Mutating a minibinder against a TerB family protein

An isoleucine flanked by glutamates marks this site on the target, a tellurite resistance TerB family protein from Paracoccus yeei. It lies in an acidic loop between two helices, and the end of the target chain completes the surface.

The target sequence is: CPEPAARQFPPHSRHDPDFLEAVCASAALVAGADGEIEDSEVDAAVKAVKANKALAQGFDQQTIDRTINTMLDRAGGGGVGRSGLRKEIMEVSKDPELAEAVILTALDVAEADGEIEPAEQKLLESLAKDMGVDLARLAA

The starting design, a helical minibinder of 77 residues, is: RRLSPAERERRVVLQAAVFIRRVRRAGSLEAFRARHPKYARRPSPALLALAREFENSPDPFVRRVVRAFLAIMARYQ

Here is the predicted structure of the unmutated complex.
Amino acid sequence: CPEPAARQFPPHSRHDPDFLEAVCASAALVAGADGEIEDSEVDAAVKAVKANKALAQGFDQQTIDRTINTMLDRAGGGGVGRSGLRKEIMEVSKDPELAEAVILTALDVAEADGEIEPAEQKLLESLAKDMGVDLARLAA
Amino acid sequence: RRLSPAERERRVVLQAAVFIRRVRRAGSLEAFRARHPKYARRPSPALLALAREFENSPDPFVRRVVRAFLAIMARYQ
Repeated sequence: CPEPAARQFPPHSRHDPDFLEAVCASAALVAGADGEIEDSEVDAAVKAVKANKALAQGFDQQTIDRTINTMLDRAGGGGVGRSGLRKEIMEVSKDPELAEAVILTALDVAEADGEIEPAEQKLLESLAKDMGVDLARLAA
Repeated sequence: RRLSPAERERRVVLQAAVFIRRVRRAGSLEAFRARHPKYARRPSPALLALAREFENSPDPFVRRVVRAFLAIMARYQ
């Protein structure tokens, strides 16, 4: 139908709100991987997403800040909140480049305090598997 | 309670790969340590012991990552 072709949807890109939400959701899930979110984990998640160059090019810092804090609230909300975060992440799973960017940001959050904790590693392995990303090879 | 050999392998490979990537992005071990005060000291003895466990892994990827990590650790101080 010619009408739909004339109303072009923007291509999936690092300016896409779905990408912003996926990055923030992954950071928040990692921050809450062991069930409780400590202040240091909040700081690490906020810093990682606000320092992300692709997000900064597409979104102002207030929007990024608001989004990560919303996702952190959801991560603290138990199983329903965490399931919702996984759905946000899966929104970009079909784009390999965006999927890798999401996982790399989640890695940055997990490693912020030094060595990655066992609960964080299990979460990262699960997310990477769901998104079709080879976690260890991506990190190397 | 105890990690299986496969679990220990996955843990050390990820930790080593992440550490190596951060050092490379910083440009040098010295630059990395200057930016990350927690790593001004040597990484934990437990992680080093784990790396030595897999230093001769038959998997070429695991072996390369773990040995590169240990080579960087030898340059600490």

All structures and outcomes here come from computation, and none was measured in an experiment. Each mutant is compared with the parent, the best design up to that point. Mutations are always in the binder, and residues numbered above 100 belong to the target.

Arg11, in the binder's first helix, rests against the target's Pro118. What follows from changing arginine 11 to methionine? Predicted binding is weaker, and the parent stays. The mutant cannot be placed reliably on the target. Methionine could in principle cover a proline ring, so arginine's charge may matter beside this acidic loop.

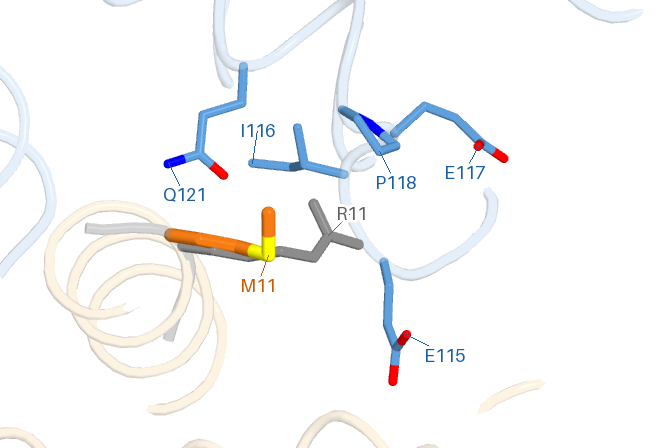
Arginine 11 to methionine, with the old side chain gray, the new one orange and target residues, including Glu115 and Pro118, blue. The close-ups each come from a single predicted structure, whose polar contacts are dashed; the text goes by what most predictions agree on, which may be fewer bonds.

Further along that helix, Arg21 forms salt bridges with the target's Asp108 and Glu111 and a hydrogen bond to the backbone of Ala139. How does arginine 21 to phenylalanine fare? It ranks far worse and is dropped. No dependable bound structure emerges, but a phenyl ring has neither the charge nor the hydrogen bond donors those contacts require.

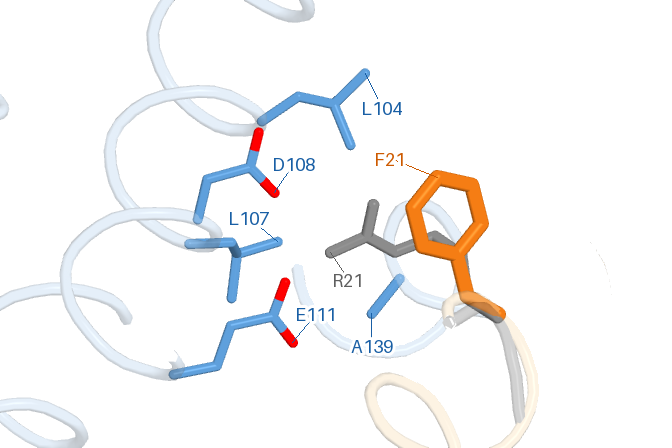
Arginine 21 to phenylalanine, overlaid on the parent's pose near the target's Asp108, Glu111 and Ala139.

Leu14, also in the first helix, nestles among the target's Ile116, Gln121 and Leu135. What does leucine 14 to tyrosine do? Computed binding goes down sharply, so leucine stays. The mutant's position is uncertain. A rigid aromatic ring is probably too large for the space that leucine fills.

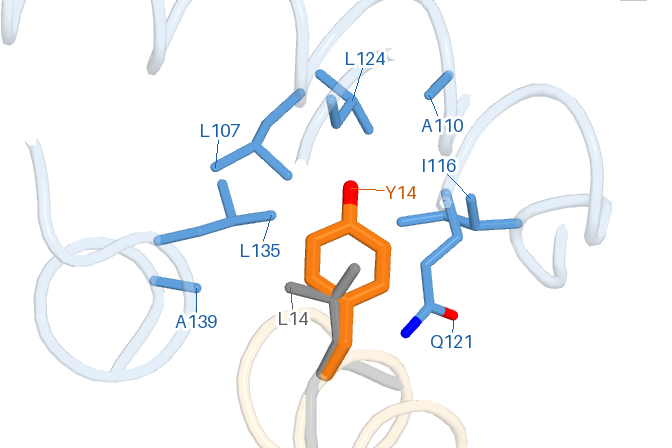
Leucine 14 to tyrosine, overlaid on the parent's pose among the target's Ile116, Gln121 and Leu135.

The backbone of the binder's Arg10 hydrogen bonds to Gln121, Arg11 touches Pro118, and Phe61 in the fourth helix lies against Ala136, Arg137 and Ala140. What comes of combining arginine 10 to aspartate, arginine 11 to tyrosine and phenylalanine 61 to arginine? The mutant underperforms in silico and is set aside. Its contacts cannot be assigned. Lost positive charge in the first helix or lost aromatic packing in the fourth could be responsible, but the effects cannot be separated.

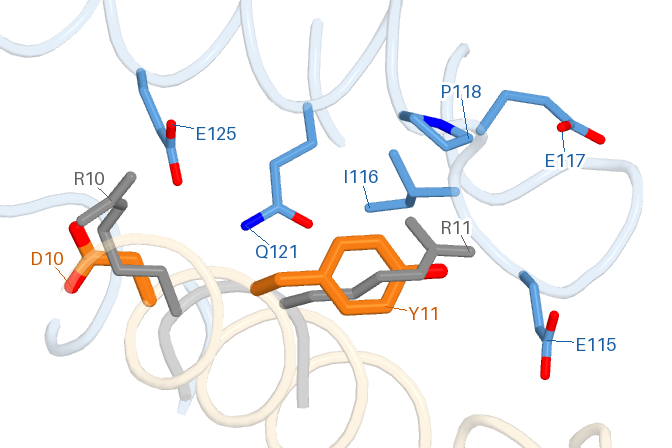
Arginine 11 to tyrosine and arginine 10 to aspartate, with the target's Glu115, Pro118, Gln121 and Glu125.

Leu47, in the binder's third helix, leans on the target's Glu115. How does leucine 47 to phenylalanine compare? Predicted affinity is lower, and the parent is kept. The modelling settles on no clear complex. Both side chains are nonpolar, which suggests that size or shape matters here.

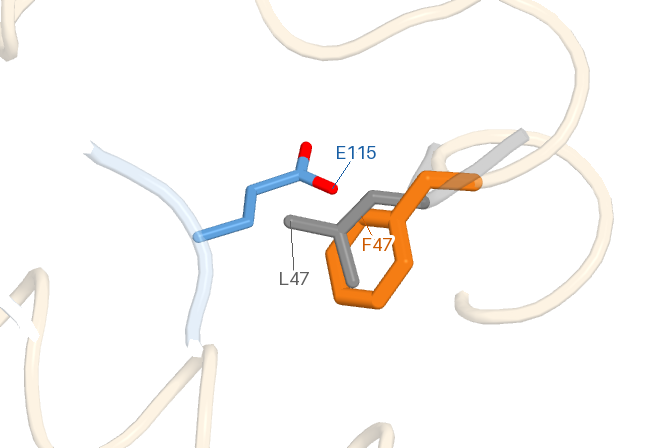
Leucine 47 to phenylalanine, overlaid on the parent's pose beside the target's Glu115.

Gln15, in the first helix, touches the target's Ile116 and hydrogen bonds to its backbone. What is the effect of glutamine 15 to asparagine? Predicted binding is stronger, and this mutant becomes the parent. Asn15 makes the same kinds of contact with Ile116, so these alone do not explain the gain. Being one carbon shorter, it may hold its amide at a more comfortable distance, with less flexibility to lose.

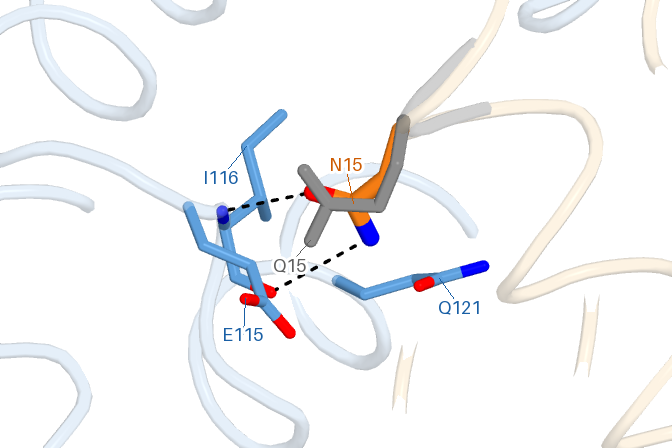
Glutamine 15 to asparagine, with the target's Glu115, Ile116 and Gln121.

In this parent, Arg11 forms a salt bridge with Glu115, touches Pro118 and hydrogen bonds to Gln121 and the Ile116 backbone. Phe61 still covers Ala136, Arg137 and Ala140, while Ala68, also in the fourth helix, has no lasting target contact. What happens with arginine 11 to leucine, phenylalanine 61 to histidine and alanine 68 to glutamate? The mutant ranks worse and is discarded.

Leu11 touches Pro118 and Gln121 without any polar bonds, and neither His61 nor Glu68 holds on to the target. Elsewhere, the binder's Leu3 reaches Pro118, but Arg1 approaches the like-charged Lys122, Arg10 loses its bond to Gln121 and Ala17 leaves Ala140. The losses at positions 11 and 61 are both plausible causes.

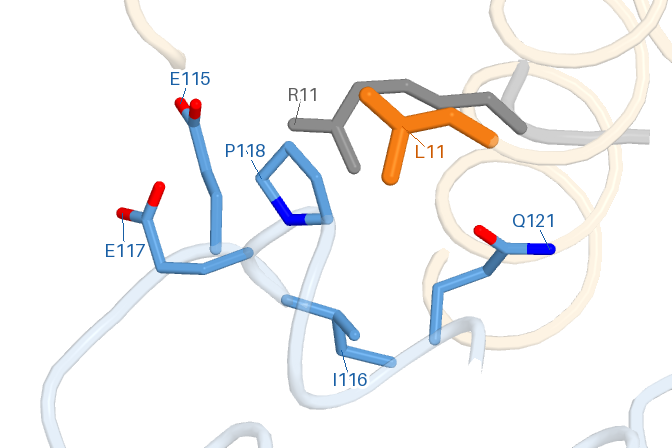
Arginine 11 to leucine, with the target's Glu115, Ile116, Pro118 and Gln121.

The binder's Asn15 sits against Ile116 and bonds to its backbone. Where does asparagine 15 to histidine leave the design? Computed binding goes down steeply, and asparagine is retained. No trustworthy arrangement is found for the mutant. With asparagine ahead of both glutamine and histidine, this spot seems to suit a compact amide.

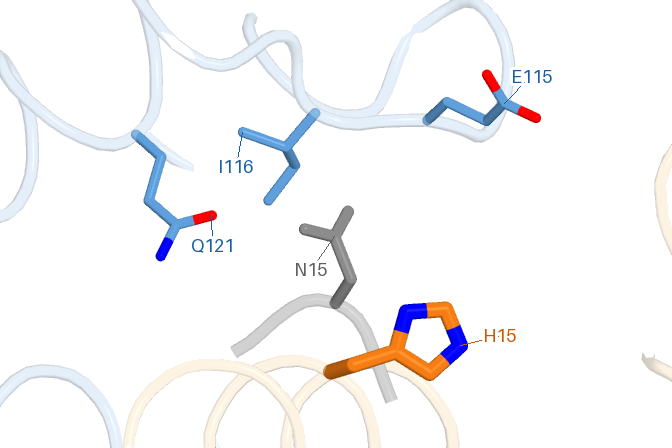
Asparagine 15 to histidine, with the target's Glu115, Ile116 and Gln121.

Leu14 contacts the target's Ile116, Gln121 and Leu135, Lys38 in a binder loop forms a close salt bridge with Asp113, and Phe61 meets the target's chain end. What results from leucine 14 to phenylalanine, lysine 38 to arginine and phenylalanine 61 to arginine? Predicted affinity is much lower, and none is kept. The bound geometry is unresolved. Crowding at position 14 would agree with the tyrosine mutant, although the other mutations may contribute.

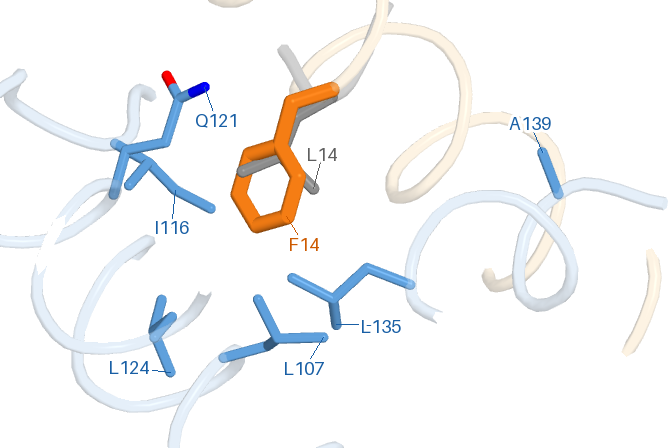
Leucine 14 to phenylalanine, with the target's Leu107, Ile116, Gln121 and Leu135.

Besides its backbone bond to Gln121, the parent's Arg10 makes a salt bridge with Glu125 on a target helix. How does arginine 10 to histidine perform? It underperforms in silico, so arginine stays. His10 only grazes those two residues, while Asn15 loses its packing against Ile116 and Arg21 its bond to Ala139. Histidine, shorter and mostly neutral, probably cannot replace the salt bridge.

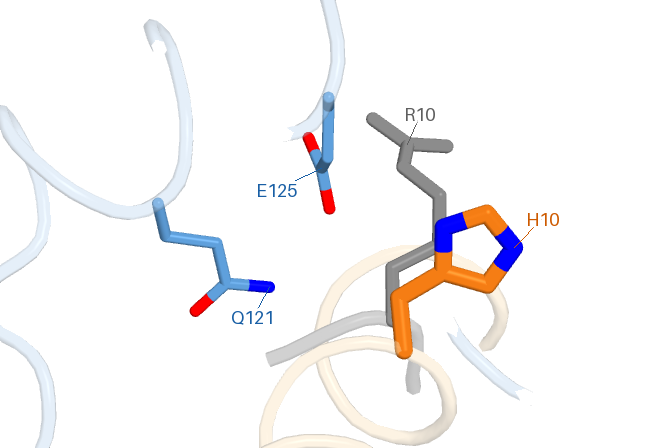
Arginine 10 to histidine, with the target's Gln121 and Glu125.

In the current parent, Arg21 contacts the target through a hydrogen bond to the Ala139 backbone. What does arginine 21 to glutamate bring? Predicted binding is weaker, and the mutation is dropped. Glu21 scarcely reaches Ala139 and Ala140. In the binder's loop, Tyr39 gains contact with Ala112 and Lys38 stops packing against Asp113. A likely reason for the decline is that glutamate cannot donate a hydrogen bond to a backbone carbonyl, a limitation phenylalanine shares.

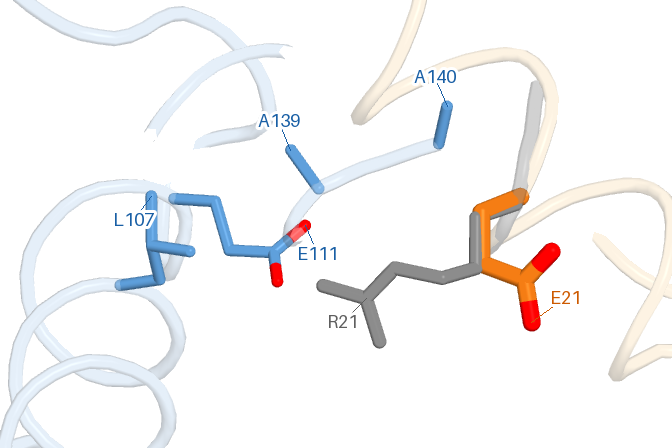
Arginine 21 to glutamate, with the target's Glu111, Ala139 and Ala140.

The ring of the binder's Phe61 spans Ala136, Arg137 and Ala140. What is the result of phenylalanine 61 to isoleucine? The mutant ranks worse and is not adopted. Its placement is too doubtful to describe, but nonpolar character alone appears insufficient, perhaps because a branched side chain covers this patch less well than a flat ring.

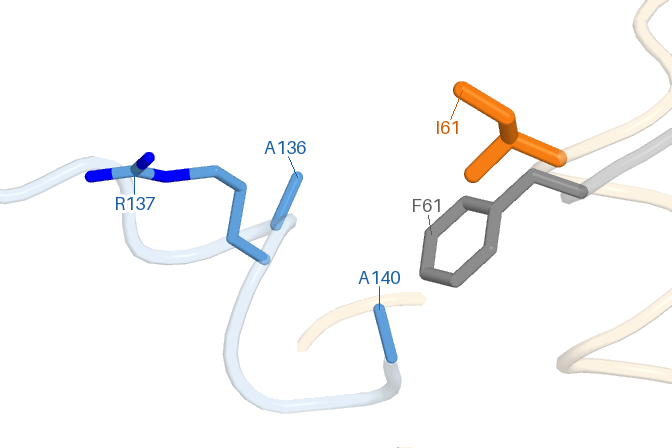
Phenylalanine 61 to isoleucine, with the target's Ala136, Arg137 and Ala140.

Along the first helix, Ala17 touches the target's Ala139 and Ala140, Val18 touches Glu111, and Arg21 bonds to the Ala139 backbone. How do alanine 17 to leucine, valine 18 to glutamate and arginine 21 to leucine fare together? Computed binding goes far down, leaving the parent in place. There is no reliable complex to inspect. Added bulk at 17, an acid near Glu111 and the missing donor at 21 could each play a part.

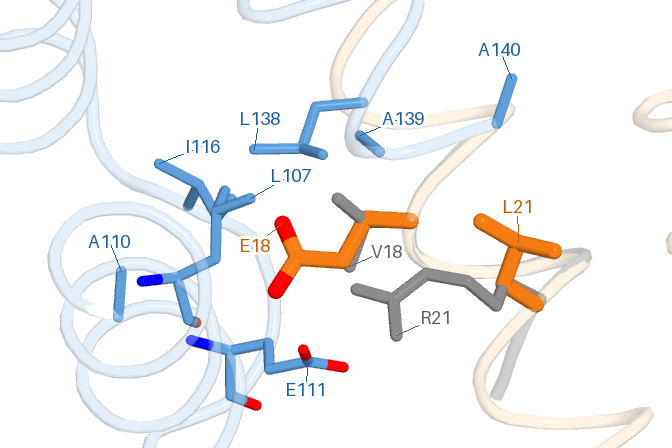
Arginine 21 to leucine and valine 18 to glutamate, overlaid on the parent's pose near the target's Glu111, Ile116 and Ala139.

The binder's Ala17 faces Ala139 and Ala140. What about alanine 17 to lysine on its own? Predicted affinity is far lower, so alanine remains. The mutant finds no convincing seat on the target. The helix probably passes too close to the target here to admit a long side chain, which would also fit the mutant containing Leu17.

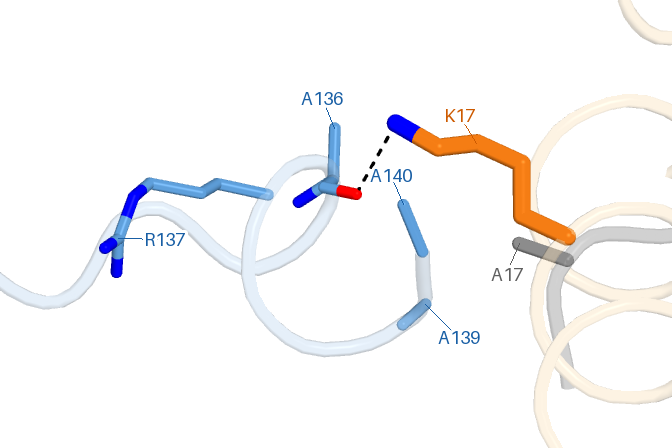
Alanine 17 to lysine, with the target's Ala136, Arg137, Ala139 and Ala140.

With no accompanying mutation, what does phenylalanine 61 to arginine do where the ring meets the target's Ala136, Arg137 and Ala140? It underperforms in silico, and phenylalanine stays. Arg61 makes no persistent contact with the target. Loss of the ring's packing is the simplest explanation, as with isoleucine, and repulsion from Arg137 may add to it.

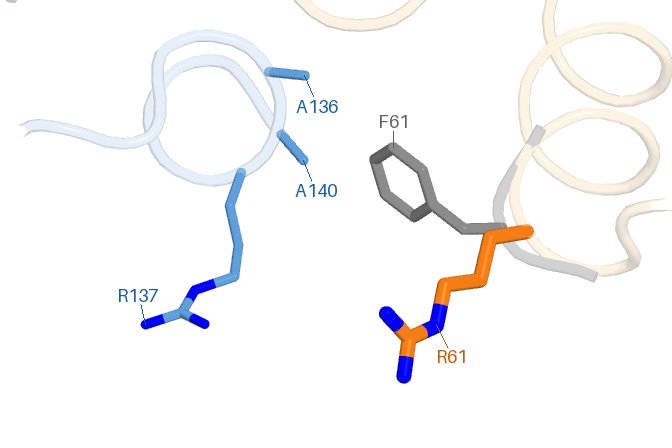
Phenylalanine 61 to arginine, with the target's Ala136, Arg137 and Ala140.

Phe19 in the first helix and Arg42 and Pro43 in a binder loop have no regular contact with the target. What follows from phenylalanine 19 to leucine, arginine 42 to histidine and proline 43 to valine? Predicted binding is much stronger, and this mutant, which also carries Asn15, becomes the parent.

His42 lies against the target's Asp113, hydrogen bonds to its side chain and backbone, and makes a backbone-to-backbone bond with Glu115. Val43 rests on Gly114, while Leu19 stays out of the interface. Elsewhere, Arg22 gains a bond to the Ala112 backbone, Arg25 a salt bridge with Glu111, and Tyr39 contact with Asp113. Val18 leaves Glu111, Lys38 no longer packs against Asp113, and Arg21 loses its bond to Ala139. Removing proline may let the two loops align, but no single mutation can be credited.

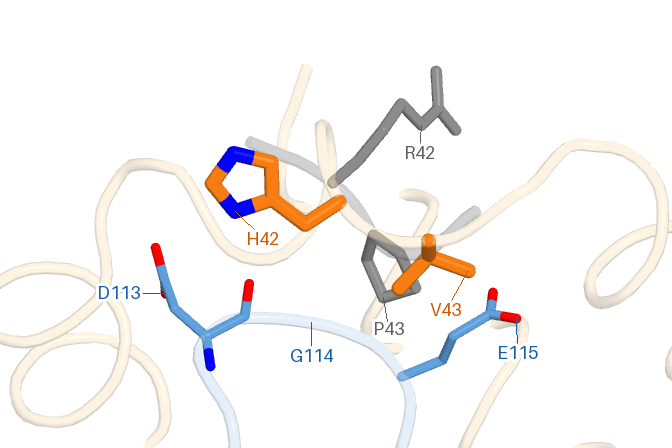
Arginine 42 to histidine and proline 43 to valine, with the old binder overlaid on the new pose beside the target's Asp113, Gly114 and Glu115.

Arg10 still bonds to Gln121 and Glu125, Arg24 in the first helix hydrogen bonds to the Ala140 backbone, and the loop's Tyr39 covers Asp113 and Gly114. How does a mutant with arginine 10 to phenylalanine, arginine 24 to lysine and tyrosine 39 to lysine compare? It ranks far worse and is discarded. Its binding mode is unclear. Phenylalanine cannot form the Glu125 salt bridge, though either lysine might also be costly.

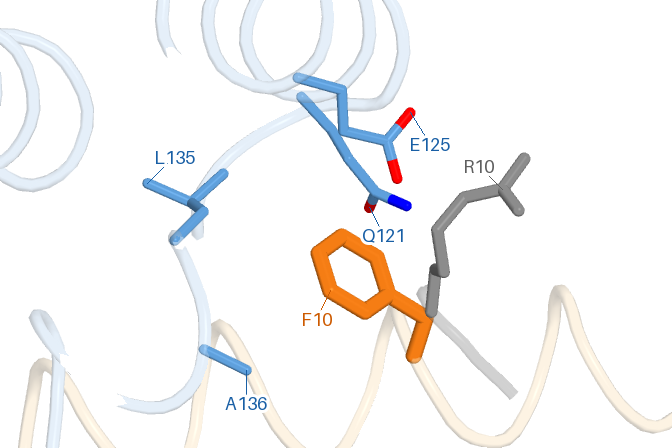
Arginine 10 to phenylalanine, with the target's Gln121, Glu125, Leu135 and Ala136.

In the parent's first helix, Arg10 engages Gln121 and Glu125, Val18 now touches Ile116, and Arg25 forms salt bridges with Asp108 and Glu111. What comes of arginine 10 to leucine, valine 18 to alanine and arginine 25 to isoleucine? Computed binding goes down greatly, and the parent stands. The new contacts cannot be established. Removing charges that face target acids while shrinking the side chain beside Ile116 offers a likely explanation, with each share unknown.

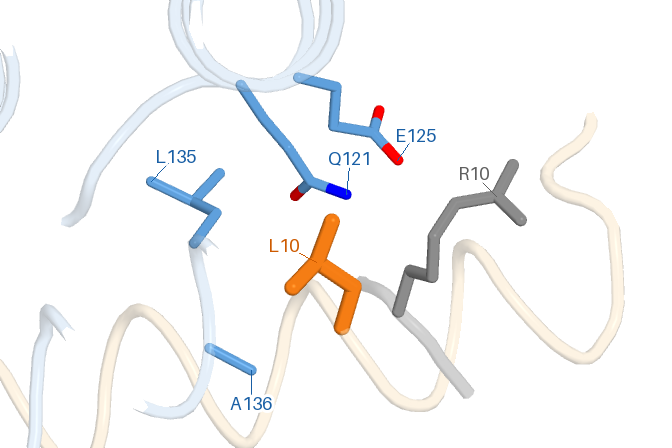
Arginine 10 to leucine, with the target's Gln121, Glu125, Leu135 and Ala136.

The binder's Leu47 continues to press against Glu115. What is the effect of leucine 47 to glutamine? Predicted affinity is much lower, and leucine is kept. No well-defined complex results. Since both a polar amide and a larger ring do worse, the position seems to need a medium-sized nonpolar side chain, perhaps also to support the nearby binder loop.

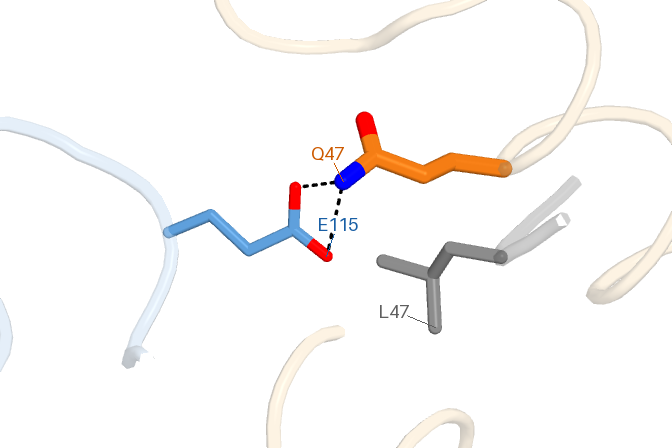
Leucine 47 to glutamine, with the target's Glu115.

The best design overall ranks far better than the start. It carries glutamine 15 to asparagine, phenylalanine 19 to leucine, arginine 42 to histidine and proline 43 to valine, and its interface is modelled with confidence.

Its sequence is: RRLSPAERERRVVLNAAVLIRRVRRAGSLEAFRARHPKYARHVSPALLALAREFENSPDPFVRRVVRAFLAIMARYQ

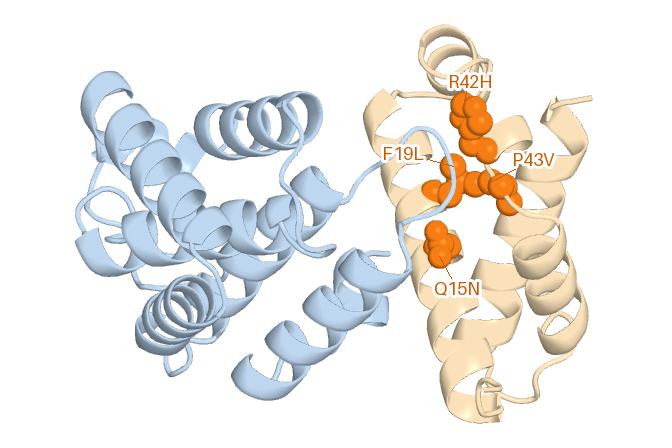
The whole final complex, with the target pale blue, the binder pale orange and the side chains that differ from the start as orange spheres.

Against this target, the predictions favor a closely fitted first helix, with leucine at 14 against the target's Ile116 and Leu135, asparagine at 15 bonding to the Ile116 backbone, and a small alanine at 17. Around that core they favor arginines. Single mutants support those at 10, 11 and 21, while the case for 22 and 25 rests mainly on modelled salt bridges. They also favor leucine at 47, phenylalanine at 61, and a binder loop in which Tyr39, His42, Val43 and Ser44 follow the target from Asp113 to Glu115, although His42 and Val43 are tested only together with Leu19. The changes to avoid, by these predictions, are rings at 14, 15 or 47, a long side chain at 17, a polar one at 47, loss of the phenyl ring at 61, and neutral or acidic replacements for the arginines facing this acidic surface.